Target, septation protein SpoVG from Ruminococcus gnavus: MNQEIRKEIIKDLELPEIVVQSMSLFPVQPKKTVSIVGIATVEVCGLTIKGVTVKQGQDGLFCNLPQYYSEKDGYRDVVRPTSKRIREAISEAVLQEYKVQKNRRWKT

Starting design, a 68-residue minibinder: GPPSRSELRRQFERAMEKLRSAIARGATDEVIDALQEAADLFDALDDDVEVADILLEILEYYEESLQQ

The site lay across the target's strands and adjoining loops. Binder helices 2 and 3 covered a largely nonpolar surface that included target F26, P27, V28, I36 and I39, while acidic binder residues paired with target K32, K50 and K55. Helix 1 and the loop between helices 2 and 3 reached target Y69 and Y75. All structures and changes in binding were computed, not measured.

## Mutant 1: R5Q+E60L

Binder R5, in helix 1, lay against target Y69 and hydrogen-bonded to Y75, while E60, in helix 3, grazed target S24. The predicted effect was negative, and the starting design was retained. The mutant could not be placed reliably on the target. Glutamine may have been too short to reach the tyrosines, although E60L could also have been responsible.

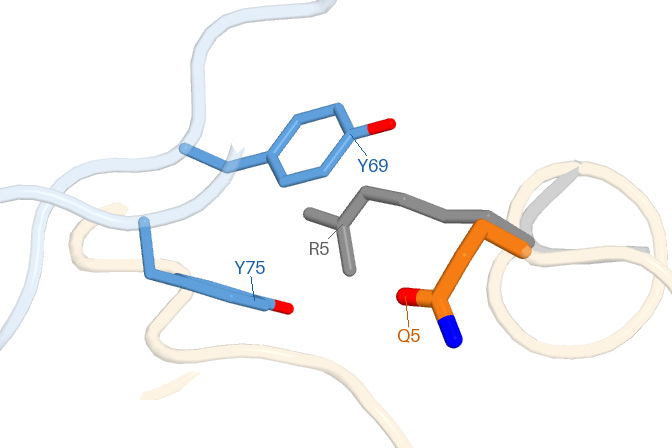
R5Q laid onto the earlier design's pose near target Y69 and Y75, with the old side chain gray, the new one orange and target residues blue. Here and below, any dashes link polar atoms that lie close in one sampled model; the text counts only contacts that most of the models share.

## Mutant 2: D46Y+D48E

In the binder's loop, D46 rested on target Y75, and D48 lightly touched target Q67, Y69 and Y75. The mutant underperformed the starting design by a wide margin in silico. Its binding mode was uncertain, but both replacements added bulk, which may have crowded the loop against the target.

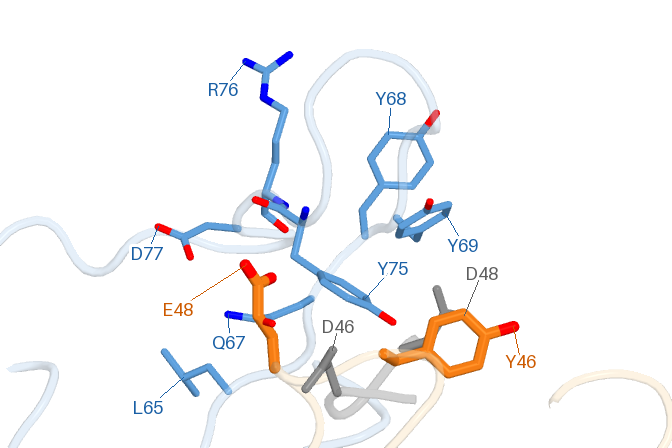
D46Y+D48E laid onto the earlier design's pose, near target Q67, Y68, Y69 and Y75.

## Mutant 3: I32Y+L55I

Binder I32, in helix 2, skimmed target P27 and V28, and L55, in helix 3, contacted target F26. The pair was predicted to be harmless but no improvement, and was not kept. Y32 settled against target P27 and V28, and I55 reached both F26 and I39. Binder E63 lost its packing with target S24, so gains and losses may have cancelled.

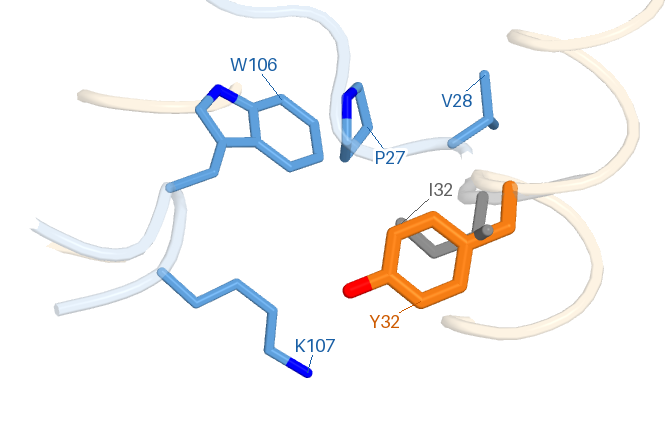
I32Y beside target P27, V28, W106 and K107.

## Mutant 4: D46G+D53I

Binder D46 lay against target Y75, and D53, in helix 3, formed a salt bridge with target K50. Predicted affinity was higher, making this the best design so far. G46 only brushed target Q67 and Y75, I53 lay against K50, and binder Q36 gained contact with target K31. Glycine may have eased the loop's turn, or isoleucine may have suited the lysine's hydrocarbon stem. Neither was tested alone.

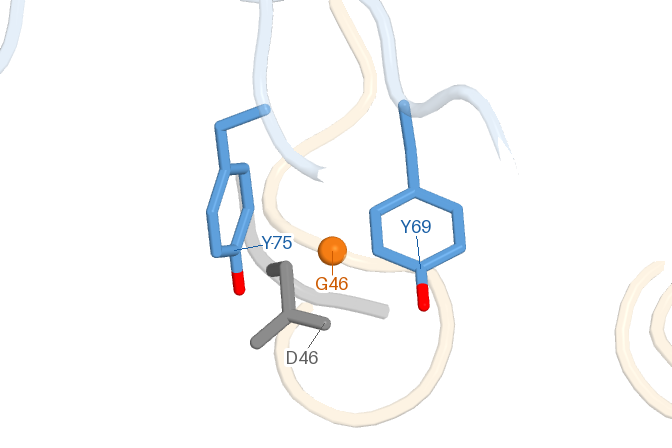
D46G near target Y69 and Y75.

## Mutant 5: L59H

Binder L59, in helix 3, covered target S24 and F26. Histidine was predicted to be harmful and was not adopted. It hydrogen-bonded to target S24 and the L25 backbone but no longer rested on F26, and binder E63 lost its hydrogen bond to S24. The new polar contacts apparently did not repay the loss of nonpolar cover on the aromatic ring.

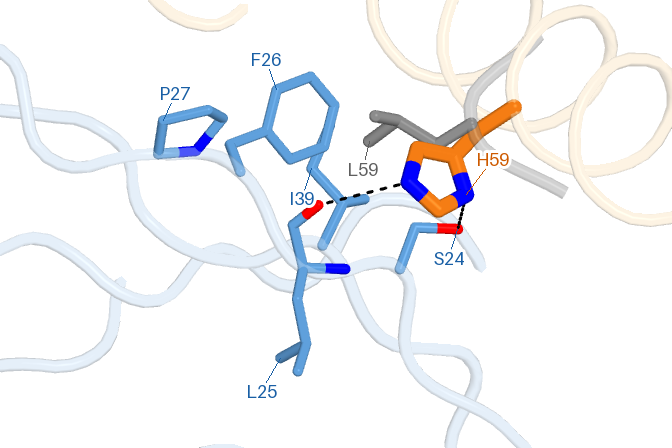
L59H among target S24, L25, F26, P27 and I39.

## Mutant 6: A52F

Binder A52, in helix 3, made only slight contact with target I39 and G51. The predicted effect was strongly negative, and alanine stayed. No dependable arrangement of the complex emerged. The helix probably passed too close to the target here to admit a phenyl ring.

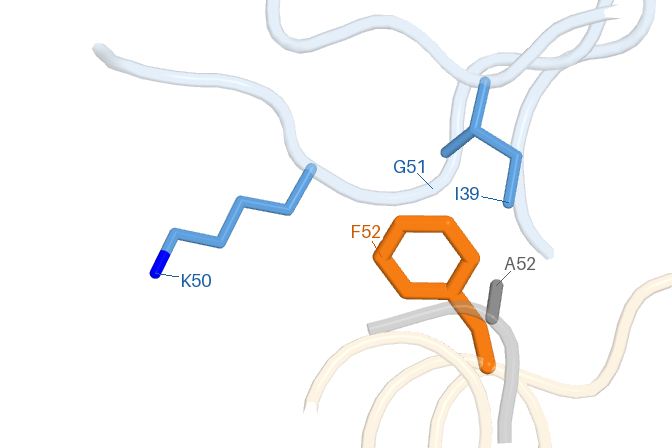
A52F beside target I39, K50 and G51.

## Mutant 7: G46F+L59Y

G46, in the binder's loop, brushed target Q67 and Y75, while L59 sat on target S24 and F26. Predicted affinity was much lower than for the best design so far, and the mutant could not be docked with confidence. Either ring may have been too bulky. Both positions had appeared in earlier setbacks with ring-bearing side chains, so neither could be singled out.

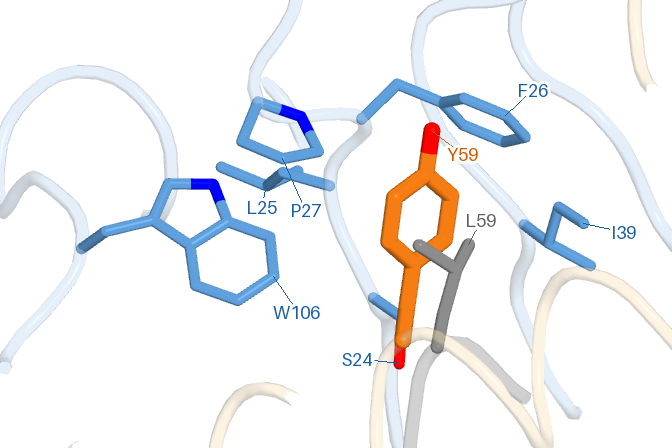
L59Y laid onto the earlier design's pose, near target S24, F26, P27 and I39.

## Mutant 8: D47G

Binder D47, in the loop, formed a salt bridge with target K55 and a hydrogen bond with N64. The mutant outperformed the best design so far in silico and replaced it. G47 gave up both interactions and merely grazed target Q67. Helix 2 gained contacts with target P27 and Q29, while those with target K31, K50 and S24 loosened elsewhere. A more flexible, less acidic loop may have let the helices settle differently.

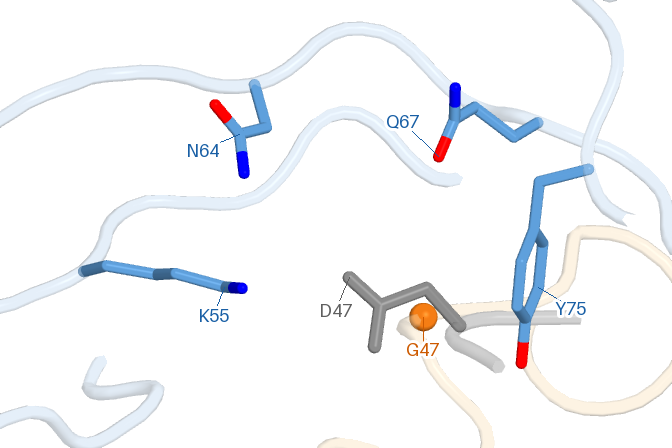
D47G near target K55, N64, Q67 and Y75.

## Mutant 9: A39L+D48Q

Binder A39, in helix 2, sat against target F26, and D48 now hydrogen-bonded to the backbone of target Y69. The pair was predicted to be very harmful and was dropped. L39 still touched F26, while Q48 lay against Y69 without the hydrogen bond. Binder L35 and Q36 lost contact with target P27, and Q36 also with Q29, suggesting that the larger leucine pushed helix 2 away.

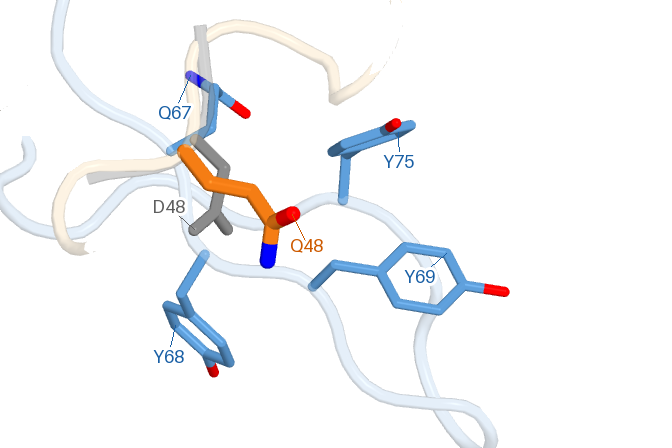
D48Q near target Q67, Y68, Y69 and Y75.

## Mutant 10: A15V

Binder A15, in helix 1, had no persistent contact with the target. The predicted effect was positive, and valine was carried forward. V15 also stayed clear of the target, and the only gain was between binder Q36 and target Q29. The contacts did not explain the result, though better packing within the binder was a possibility.

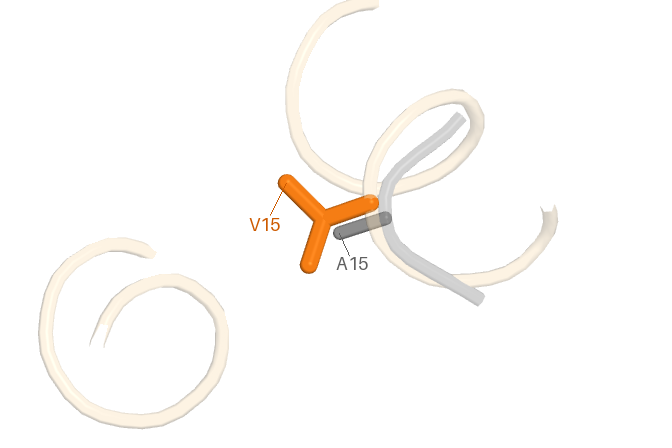
A15V, with no target residue close enough to be drawn.

## Mutant 11: D33A+L56I

Binder D33, in helix 2, made no lasting target contact, and L56, in helix 3, lay on target I39. The mutant underperformed in silico, leaving the best design so far unchanged. A33 remained out of contact, I56 touched target I39 and K50, and binder D40 lost a hydrogen bond to target Q29. Isoleucine's branching near the backbone may have fitted poorly, but its effect was not separated from that of D33A.

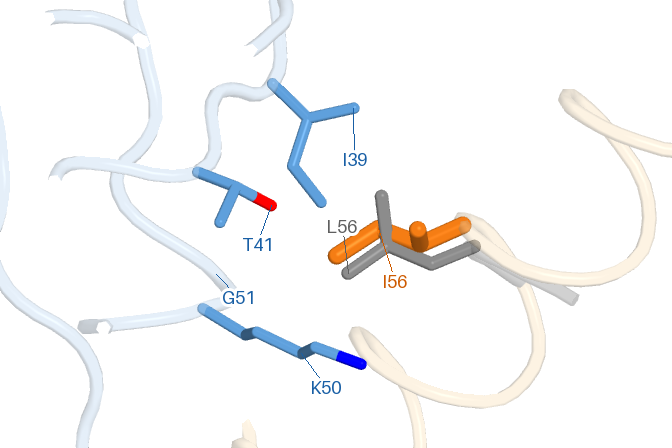
L56I among target I39, T41, K50 and G51.

## Mutant 12: I32M+L56Q

Binder I32 now rested on target P27, and L56 on target I39. The pair was predicted to be helpful, and the mutant became the best design so far. M32 spanned target P27 and V28. Q56 lay against target I39 and A40 and hydrogen-bonded to S22, T41 and the I39 backbone. Binder A52, I53 and L55 gained contact with target G51, K50 and I39, respectively, although Q36 and D40 lost contacts around target P27 and Q29. The glutamine amide probably satisfied polar groups that leucine could not, though methionine may also have contributed.

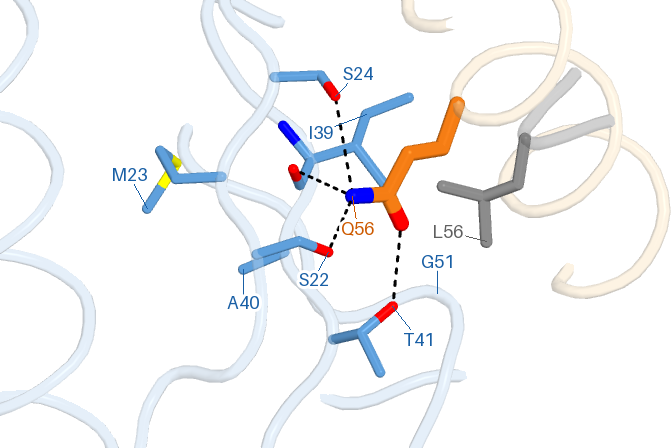
L56Q among target S22, S24, I39, A40 and T41.

## Mutant 13: L35I

Binder L35, in helix 2, contacted target P27. With isoleucine, predicted affinity was lower, so leucine was retained. I35 still met P27, but binder D43 lost its salt bridge to target K55, and A52 lost contact with target G51. The change in branching may have shifted how the helices sat.

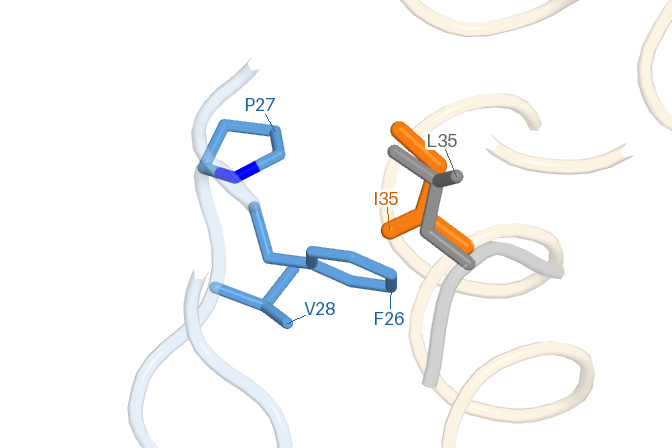
L35I beside target F26, P27 and V28.

## Mutant 14: L55F

Binder L55 lay between target F26 and I39. The predicted effect of phenylalanine was negative, and it was not kept. F55 touched the same residues, and binder F42 now reached them too. However, the salt bridge to target K55 and the contacts with target V28 and G51 were lost. The ring seemed to overfill a space suited to an aliphatic side chain.

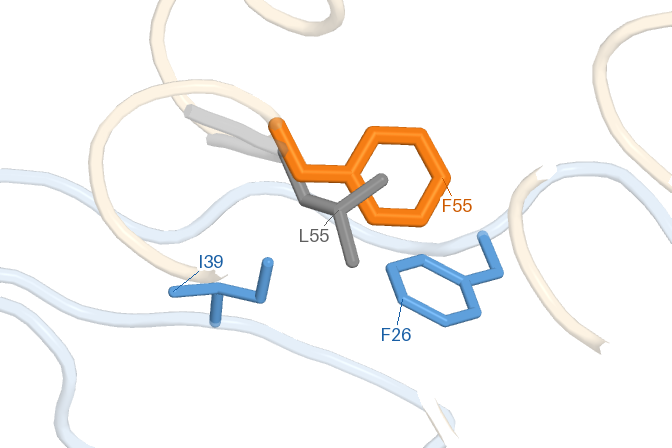
L55F beside target F26 and I39.

## Mutant 15: A39L+D48Q

This pair was tried again, now on a design that included V15, M32 and Q56. Binder A39 still met target F26, and D48 bonded to the target Y69 backbone. The mutant underperformed the best design so far in silico, though less severely than before. L39 touched F26, and Q48 kept the hydrogen bond while leaning on Y69, but binder D43 lost its salt bridge to target K55. Displacement of helix 2 by leucine was again plausible but unproven.

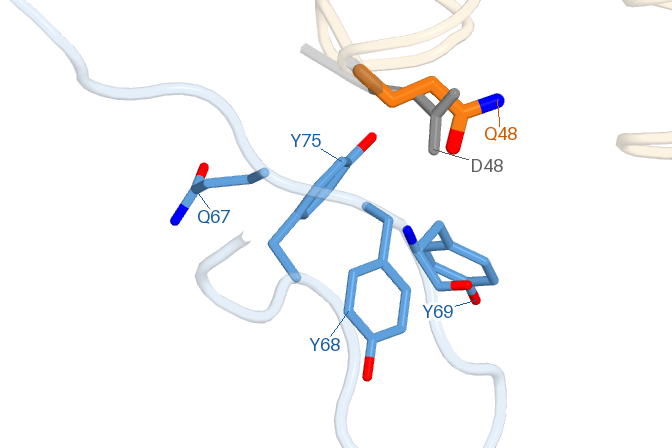
D48Q alongside target Q67, Y68, Y69 and Y75.

## Mutant 16: Q56I

Binder Q56 hydrogen-bonded to target S22, T41 and the I39 backbone, and lay against I39 and A40. Predicted affinity was far lower with isoleucine, so glutamine stayed. I56 kept only the nonpolar contact with I39, and binder M32 and A52 withdrew from target V28 and G51. This single replacement supported the inference that the amide's hydrogen bonds anchored helix 3.

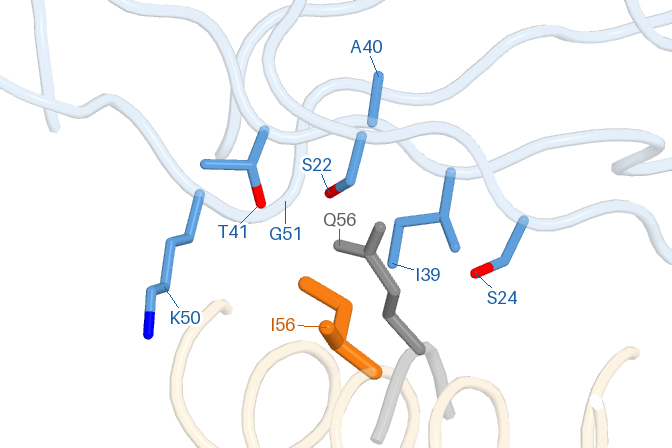
Q56I among target S22, S24, I39, A40, T41, K50 and G51.

## Design and site preferences

The best design overall was mutant 12, carrying A15V+I32M+D46G+D47G+D53I+L56Q. It far outperformed the starting design in silico, and its interface was predicted with confidence.

Final design: GPPSRSELRRQFERVMEKLRSAIARGATDEVMDALQEAADLFDALGGDVEVAIILQEILEYYEESLQQ

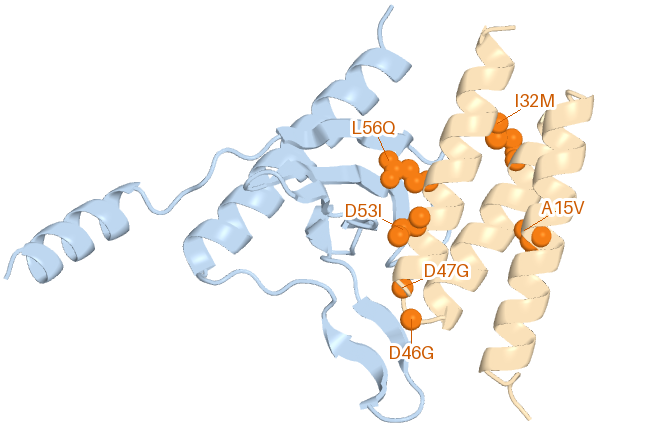
The whole final complex, with the target pale blue, the binder pale orange and side chains that differ from the start shown as orange spheres.

The predictions favored a close-fitting nonpolar face with well-placed polar anchors. Binder M32 and L35 covered target P27, and A39, L55 and L59 surrounded target F26. Glutamine at binder position 56 suited the polar groups of target S22, T41 and the I39 backbone. Binder R5 and D48 held the target's Y69 and Y75 region, and D43 paired with target K55. Binder F42, on target I36 and T53, and V49, along target P66 to Y68, also carried the interface but were never varied.

The predictions also favored glycine at binder position 47 and, as a pair, glycine at 46 with isoleucine at 53, so not every salt bridge was worth keeping. Valine at 15 was preferred without touching the target. The replacements to avoid were phenylalanine at binder positions 52 and 55, histidine at 59, and isoleucine at 35 and 56. Aromatic rings at 46, tyrosine at 59, longer side chains at 39 and 48, and R5Q+E60L were disfavored too, though only in combinations.